# Designing a minibinder against NADH dehydrogenase assembly factor 3

The target was NADH dehydrogenase [ubiquinone] 1 alpha subcomplex assembly factor 3, from the canis group.

Target sequence: MDVTPIIYANQNVITGYGKGKFFINDNIYLGSHIIFPNKIISYLNLNISNLENIIELLDETLDIVLIGTGKDHIFLPNEVKDNFLKRGFNLEHMSTGAVCRTYNILLYEGRNVCAALISL

Starting minibinder: MSEKDKKEMLKIVKKLIKIAKKNGEDELAKEAEKLYKVVKKGDSEEIMDQHRKVRKKIFKLMRKGPSSDIRALFFLINEFGEVRDKNQ

Computed backbone of the complex, before any changes:
Amino acid sequence: MDVTPIIYANQNVITGYGKGKFFINDNIYLGSHIIFPNKIISYLNLNISNLENIIELLDETLDIVLIGTGKDHIFLPNEVKDNFLKRGFNLEHMSTGAVCRTYNILLYEGRNVCAALISL
Amino acid sequence: MSEKDKKEMLKIVKKLIKIAKKNGEDELAKEAEKLYKVVKKGDSEEIMDQHRKVRKKIFKLMRKGPSSDIRALFFLINEFGEVRDKNQ
């Protein structure tokens, strides 16, 4: 049965992270970015205080929005989480490294996922 | 890096090597053997670089239609990353 997803050749997969860099497929991206399966948005000044600004960049068909809060997991205020939920987005937040690993898992499972990554 | 975490990372890499060899994935096995060596040395930047190379090869296999063994490699390398990130 083909219910197990296959990562397609054109989909963005996070192959590495660290030292201010993200390795996505065969390319290197410096600083903070928002990674979708089929597009990448540079957002170099992304930080905890401006996360809500990304809502206007999100595709309404997303299953999950992953927020990588940097080196360590930073707890987001309930107000921030509520604003995403009000716009119809399921939000999860964790350290950026954990997001990089989780994004790949969800992508592999066939979920429509994005990763907003505050760089390490 | 704690000795407990180093031992756990080495254990994971040994499983990666075994599965790669079982499946005739010689290039992946070679890169996983390099990862084993850099984990023993304990240099965090070398570990990061080699971890990425191993992940990249596993993802190329995933794109070809994963078997149960290829899925095992995928989850093992993620488990490795989880342990590595605890030591950042």
């Amino acid at each position: 049965m083909d219910v197990t997803p296959i990562i397609y050749a054109n989909q963005n997969v996070i192959t590495g992270y660290g030292k201010g860099k993200f390795f996505i497929n065969d390319n290197i991206y410096l600083g903070s970015h928002i990674i979708f399966p089929n597009k990448i948005i540079s957002y170099l000044n992304l930080n905890i205080s401006n996360l809500e600004n990304i809502i206007e960049l999100l595709d309404e068909t997303l299953d999950i929005v992953l927020i990588g809060t940097g080196k360590d997991h930073i707890f987001l205020p309930n107000e921030v989480k509520d604003n995403f939920l009000k716009r119809g987005f399921n939000l999860e937040h964790m350290s950026t490294g954990a997001v990089c690993r989780t994004y790949n898992i969800l992508l592999y499972e066939g979920r429509n996922v994005c990763a907003a990554l505050i760089s390490l | 890096m704690s000795e407990k975490d180093k031992k756990e990372m080495l254990k994971i890499v040994k499983k990666l090597i075994k599965i790669a060899k079982k499946n005739g994935e010689d290039e992946l096995a070679k890169e996983a053997e390099k990862l084993y060596k850099v984990v023993k040395k304990g240099d965090s930047e070398e570990i990061m670089d080699q971890h990425r190379k191993v992940r990249k090869k596993i993802f190329k296999l995933m794109r070809k239609g994963p078997s149960s063994d290829i899925r095992a490699l995928f989850f093992l390398i993620n488990e490795f990353g989880e342990v590595r990130d605890k030591n950042q």

Every structure and outcome here came from computer prediction, and no binding was measured.

## Step 1: R84Y

Changing R84 to tyrosine in the binder's fourth helix left predicted binding about the same. The starting design could not be placed reliably on the target, and the new aromatic ring found no consistent partner there. The starting design remained the parent, the best design so far and the basis for the next change.

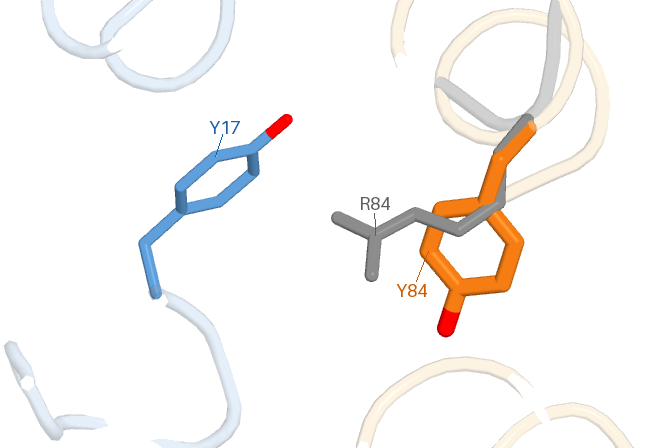
R84Y near target Y17, with the old side chain in gray, the new one in orange and target residues in blue. Dashes in these pictures mark polar contacts in a single prediction; the discussion ignores those that don't recur across predictions.

## Step 2: R71F

R71F, earlier in the same helix, scored below the parent. It traded a flexible, positively charged side chain for a rigid, hydrophobic one. Neither design had a trustworthy position on the target, so contacts could not explain the drop, and R71 stayed.

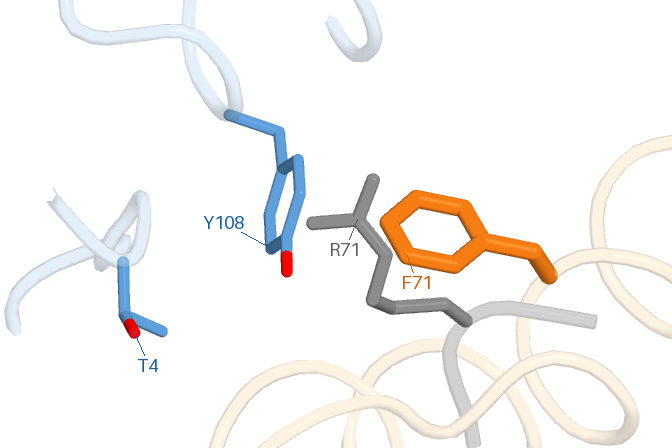
R71F with target residues T4 and Y108.

## Step 3: D85E

The calculation disfavored D85E, also in the fourth helix. Glutamate kept the negative charge and extended it by one carbon, but the binder's placement remained uncertain and offered no explanation. The aspartate was retained.

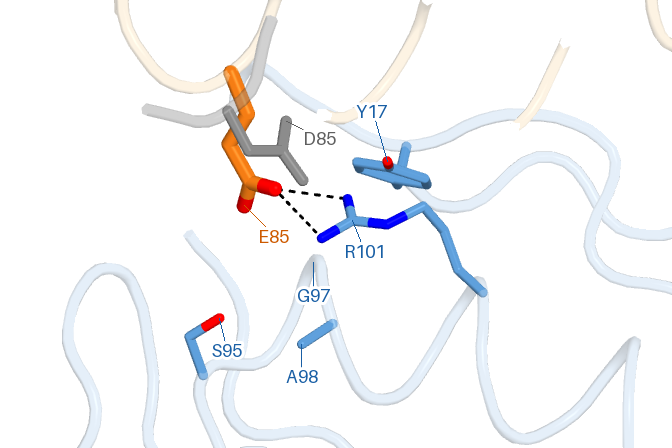
D85E with target residues Y17, S95, G97, A98 and R101.

## Step 4: F59N

In the binder's third helix, F59N gave a predicted loss. Replacing phenylalanine with a small polar amide may have removed useful hydrophobic surface, though neither complex was defined well enough to tell. The change was dropped.

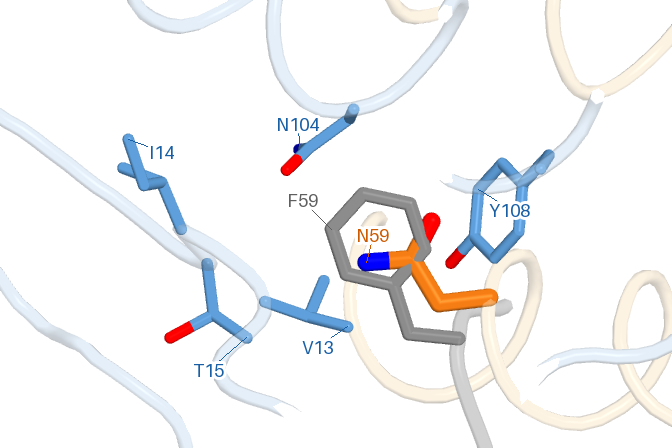
F59N with target residues V13, T15, N104 and Y108.

## Step 5: K56I

With K56I, one turn earlier in the third helix, predicted binding was stronger. The binder now settled into a defined position, with I56 resting against T15 on a target strand. Isoleucine could suit threonine's methyl group, but without a reliable view of the original lysine, the cause of the gain was unclear. This design became the parent.

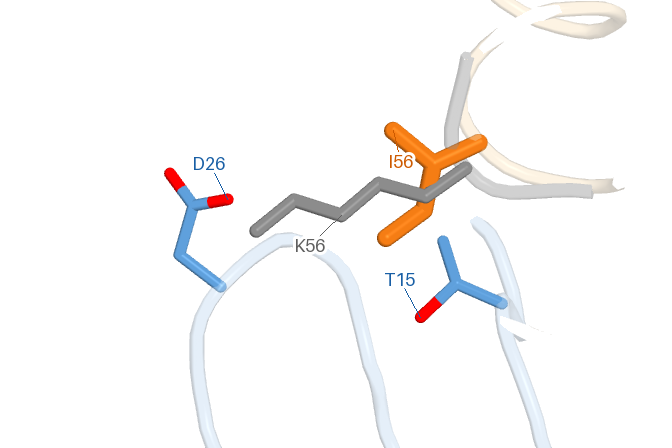
K56I with target residues T15 and D26.

## Step 6: R52E

R52E reversed a charge in the third helix and scored below the parent. The binder's arginine had lain across the target's strand residues T15, G16 and F23, whereas the glutamate variant had no dependable placement. A shorter, negative side chain may have been a poor cover for this uncharged patch. It was not kept.

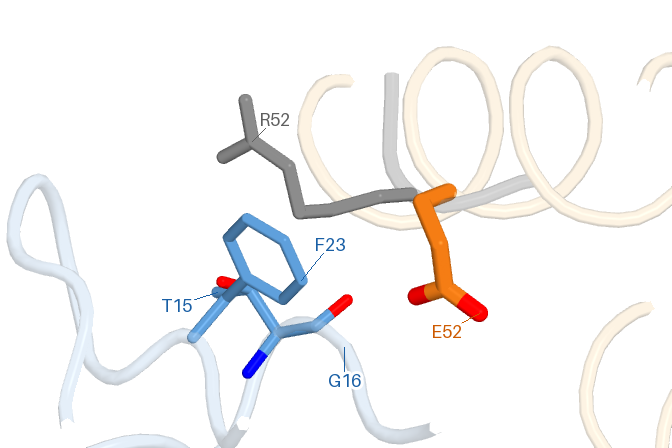
R52E with target residues T15, G16 and F23.

## Step 7: G81I

G81I, in the fourth helix, produced a large predicted loss. The glycine had only grazed target Y17 and R101, and with isoleucine the model could no longer position the binder. Glycine's sparse contacts probably reflected a tight space with no room for a branched side chain, so G81 stayed.

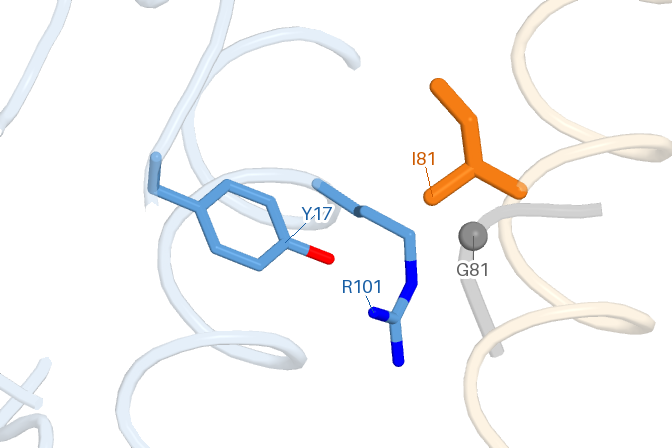
G81I with target residues Y17 and R101.

## Step 8: R52F

Predicted binding was much weaker with R52F. The arginine's contacts with target T15, G16 and F23 gave way to an unresolved complex. A phenyl ring might seem a natural partner for F23, but it may have been too bulky and rigid here, and it offered the T15 hydroxyl no polar partner. The parent was unchanged.

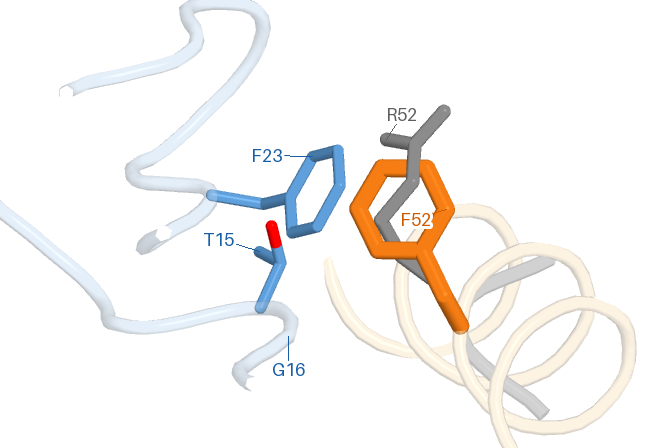
R52F with target residues T15, G16 and F23.

## Step 9: D85W

D85W scored far below the parent. The binder's aspartate had sat against target Y17, hydrogen bonded to it and formed a salt bridge with R101, linking a target strand and helix. Tryptophan removed the charge and added considerable bulk, either of which could explain why the binder lost its defined position. D85 was kept.

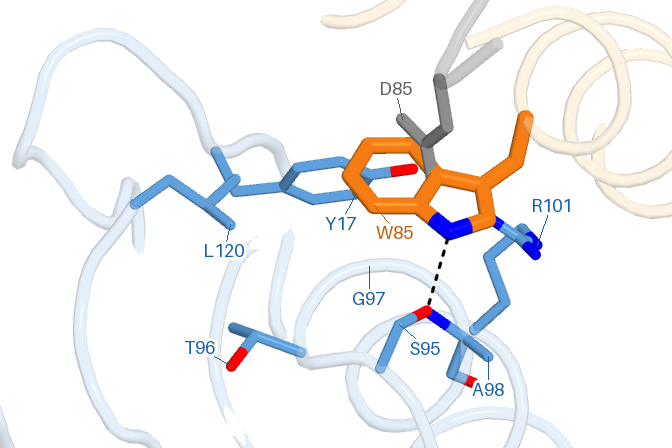
D85W with target residues Y17, S95, G97, A98 and R101.

## Step 10: R52H

The calculation favored R52H. Where the binder's arginine had simply lain against target T15, G16 and F23, histidine hydrogen bonded to T15 while still touching F23. Its compact polar ring seemed to suit a hydroxyl and an aromatic neighbor at once.

Elsewhere, binder R63 gained a hydrogen bond to the backbone of target Y8, and binder E45 lost its salt bridge with target K21. H52 was carried forward.

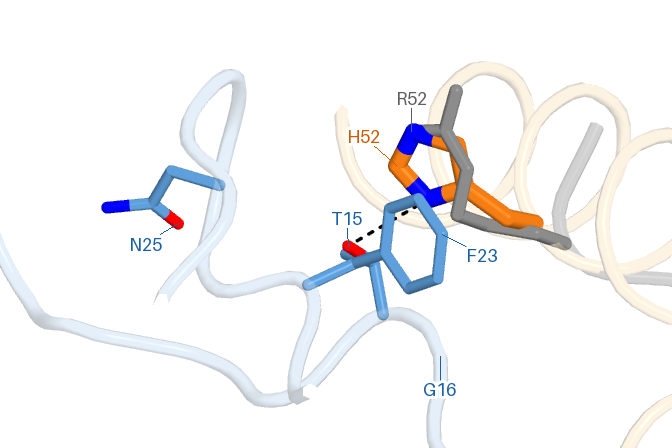
R52H with target residues T15, G16, F23 and N25.

## Step 11: I56K and M62L

Together, I56K and M62L in the third helix brought a predicted gain. The restored lysine kept isoleucine's contact with target T15 and added a salt bridge to D26, in a target loop. Binder M62 had touched target Y8 and Y108, while leucine touched only Y108. Binder F59 and R63 both picked up contact with target I7, and R63 lost its bond to the Y8 backbone.

The salt bridge was a plausible contributor, but neither change could be credited alone. Both entered the parent.

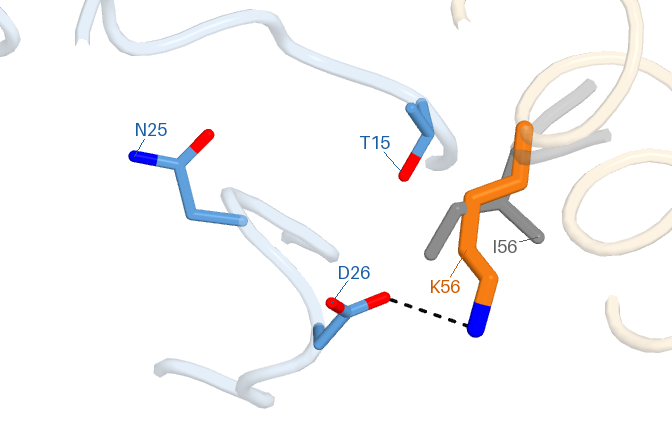
I56K with target residues T15, N25 and D26.

## Step 12: P66Q and D85E

Pairing P66Q, in the loop after the third helix, with D85E made predicted binding much weaker. Glutamine exchanged proline's contacts with target T4 and I6 for contact and a hydrogen bond with Y108. Glutamate kept the salt bridge to target R101 but left Y17, instead touching G97 and hydrogen bonding to S95 and the A98 backbone. New hydrogen bonds also joined binder R63 to the backbone of target Y8 and A9, and the binder's G81 backbone to R101.

Extra hydrogen bonds thus did not ensure a better prediction. Losing the Y17 interaction or proline's rigidity may have outweighed them, and both changes were discarded.

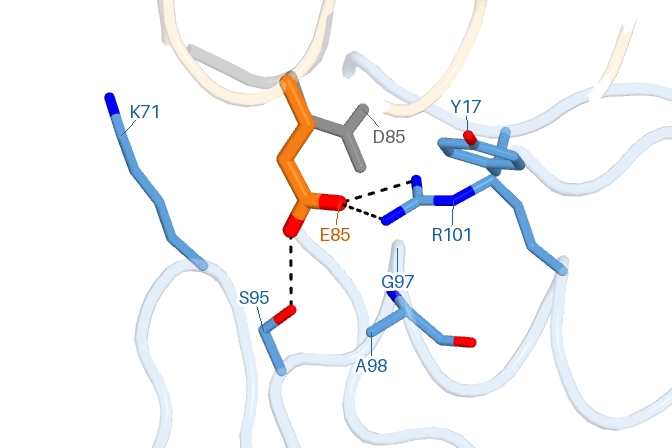
D85E with target residues Y17, S95, G97, A98 and R101.

## Step 13: F59V

F59V delivered a large predicted gain. The binder's phenylalanine had contacted target I7, V13, T15 and N104. Valine kept V13 and T15, gave up the others and reached Y8. Binder L62 and R63 also came against Y8, and R63 hydrogen bonded to the backbone of target A9. In exchange, R63 left I7 and binder R55 lost its hydrogen bond to the T15 backbone.

A smaller side chain that was still hydrophobic probably let the third helix sit more snugly against the target's Y8 loop. This variant became the parent.

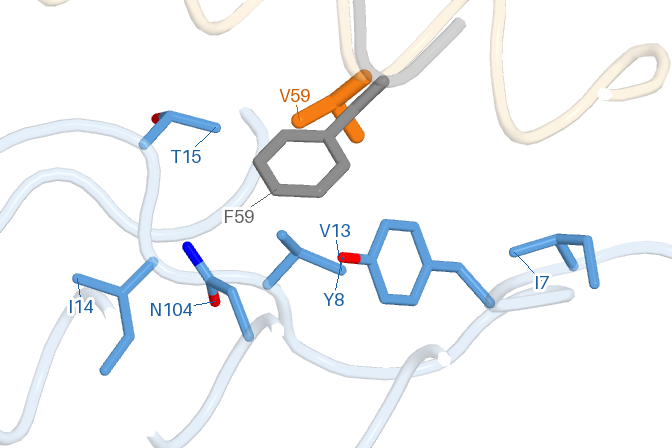
F59V with target residues I7, Y8, V13, T15 and N104.

## Step 14: L62E

L62E was disfavored by the calculation. The binder's leucine had rested on target Y8, but glutamate touched Y108 instead. Binder V59 also lost Y8, and P66 lost target I7. A charged side chain appeared to disturb the nonpolar packing around this target loop, so L62 stayed.

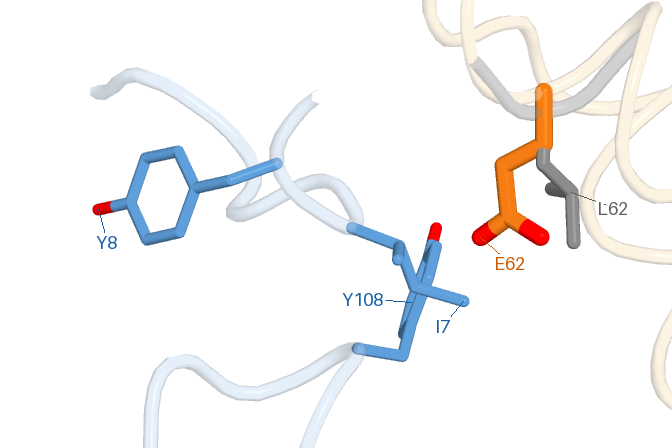
L62E with target residues I7, Y8 and Y108.

## Step 15: G81F

Placing phenylalanine at binder G81 made predicted binding far weaker. Glycine had made only glancing contact with target Y17 and R101, and the variant could not be placed with any certainty. As with isoleucine, crowding was the likely cause, and the glycine was retained.

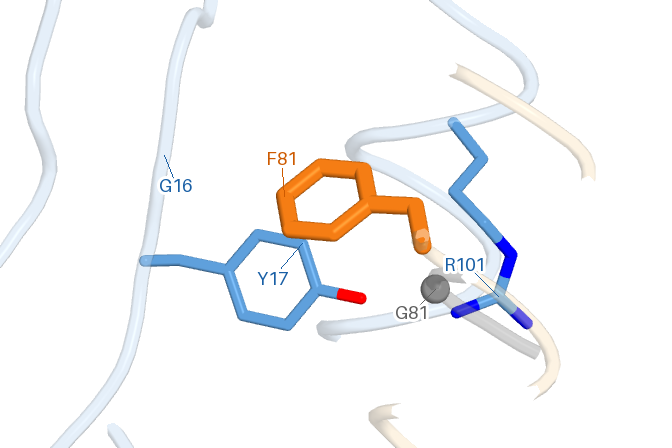
G81F with target residues G16, Y17 and R101.

## Step 16: E45D and P66G

The combination of E45D, early in the third helix, and P66G scored below the parent. Binder E45 had only brushed target K19 and K21, while aspartate formed a salt bridge with K19. However, glycine gave up proline's contact with target I7 and merely skimmed T4, and binder M48 lost target F23.

The lost packing or a floppier loop may have cost more than the salt bridge returned, though the two changes could not be separated. Neither was kept.

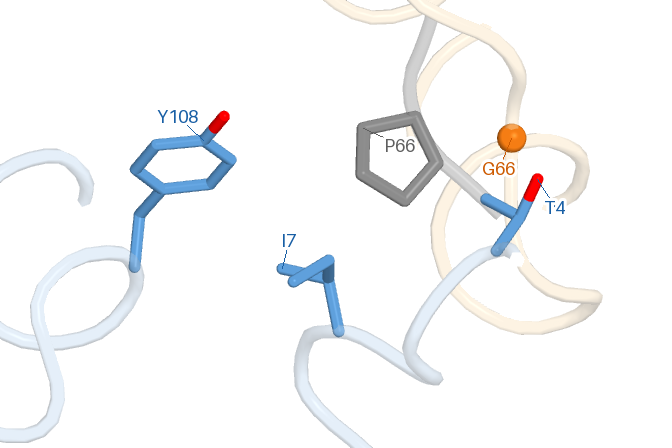
P66G with target residues T4, I7 and Y108.

## Step 17: H52R and V59G

A large predicted loss followed H52R and V59G together. Binder H52 had touched target T15 and F23 and hydrogen bonded to T15, while V59 had met Y8, V13 and T15. The variant had no reliable placement. Arginine had already scored below histidine here, and glycine both removed a hydrophobic side chain and could have loosened the helix, so each may have contributed. Both were dropped.

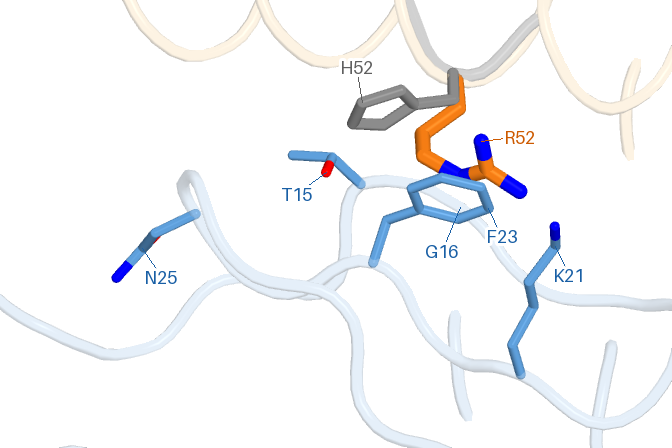
H52R, overlaid on the parent's pose, with target residues T15, G16, F23 and N25.

## Step 18: K56E

Predicted binding was weaker with K56E. The binder's lysine had touched target T15 and paired with D26, whereas glutamate put a negative charge close to that same aspartate. Binder M48 also lost contact with target F23. Repulsion in place of attraction was the likely explanation, and K56 stayed.

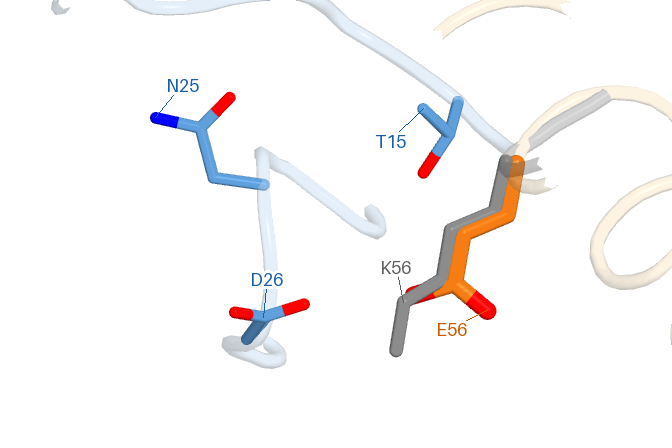
K56E with target residues T15, N25 and D26.

## Step 19: R63M

R63M, at the end of the third helix, gave a predicted loss. The arginine had lain against target Y8 and hydrogen bonded to N25 and the backbone of A9 and Q11. Methionine preserved the Y8 contact but could not donate those bonds, which probably accounted for the drop. Binder P66 also lost target I7, and the change was not kept.

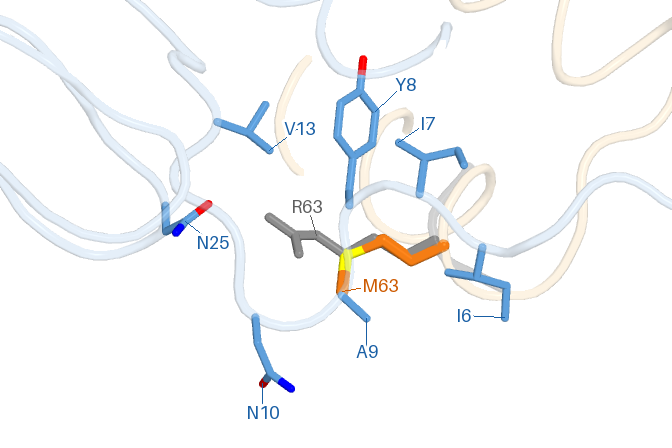
R63M with target residues Y8, A9 and N25.

## The final design

The best design came from step 13 and scored far above the start, with a confidently predicted interface. It carried R52H, F59V and M62L, with position 56 back at its original lysine.

Final sequence: MSEKDKKEMLKIVKKLIKIAKKNGEDELAKEAEKLYKVVKKGDSEEIMDQHHKVRKKIVKLLRKGPSSDIRALFFLINEFGEVRDKNQ

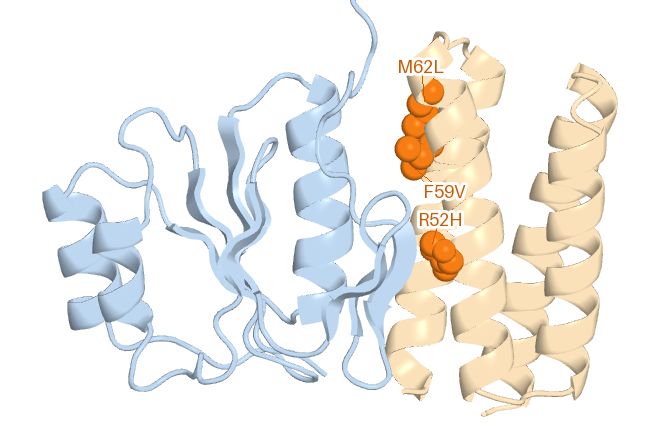
The final complex, with the target in pale blue, the binder in pale orange and side chains that differ from the start as orange spheres.

## What this target wants from a binder

The predictions favored a third helix lying along the target's T15 strand and Y8 loop. Binder position 52 did best with histidine, a small polar ring that met both T15 and F23. Position 59 preferred valine to phenylalanine, and position 62 preferred leucine to glutamate, pointing to modest hydrophobic side chains beside target Y8. Lysine at 56 complemented target D26, although isoleucine had scored higher in the starting design. Arginine at 63 supplied hydrogen bonds to the target's loops.

On the fourth helix, the calculation favored glycine at 81 and aspartate at 85, the latter linking target Y17 and R101. Binder M48 against target Y17 and F23, F74 against N104 and I105, and P66 against I7 also contributed to the modelled interface, though none was changed alone.

The predictions argued against bulk at 81, tryptophan or glutamate at 85, phenylalanine at 52, negative charge at 52, 56 or 62, and removing the hydrogen bond donors at 63. Overall, they favored side chains sized to fit, and new polar contacts were no guarantee of a gain when existing packing was lost.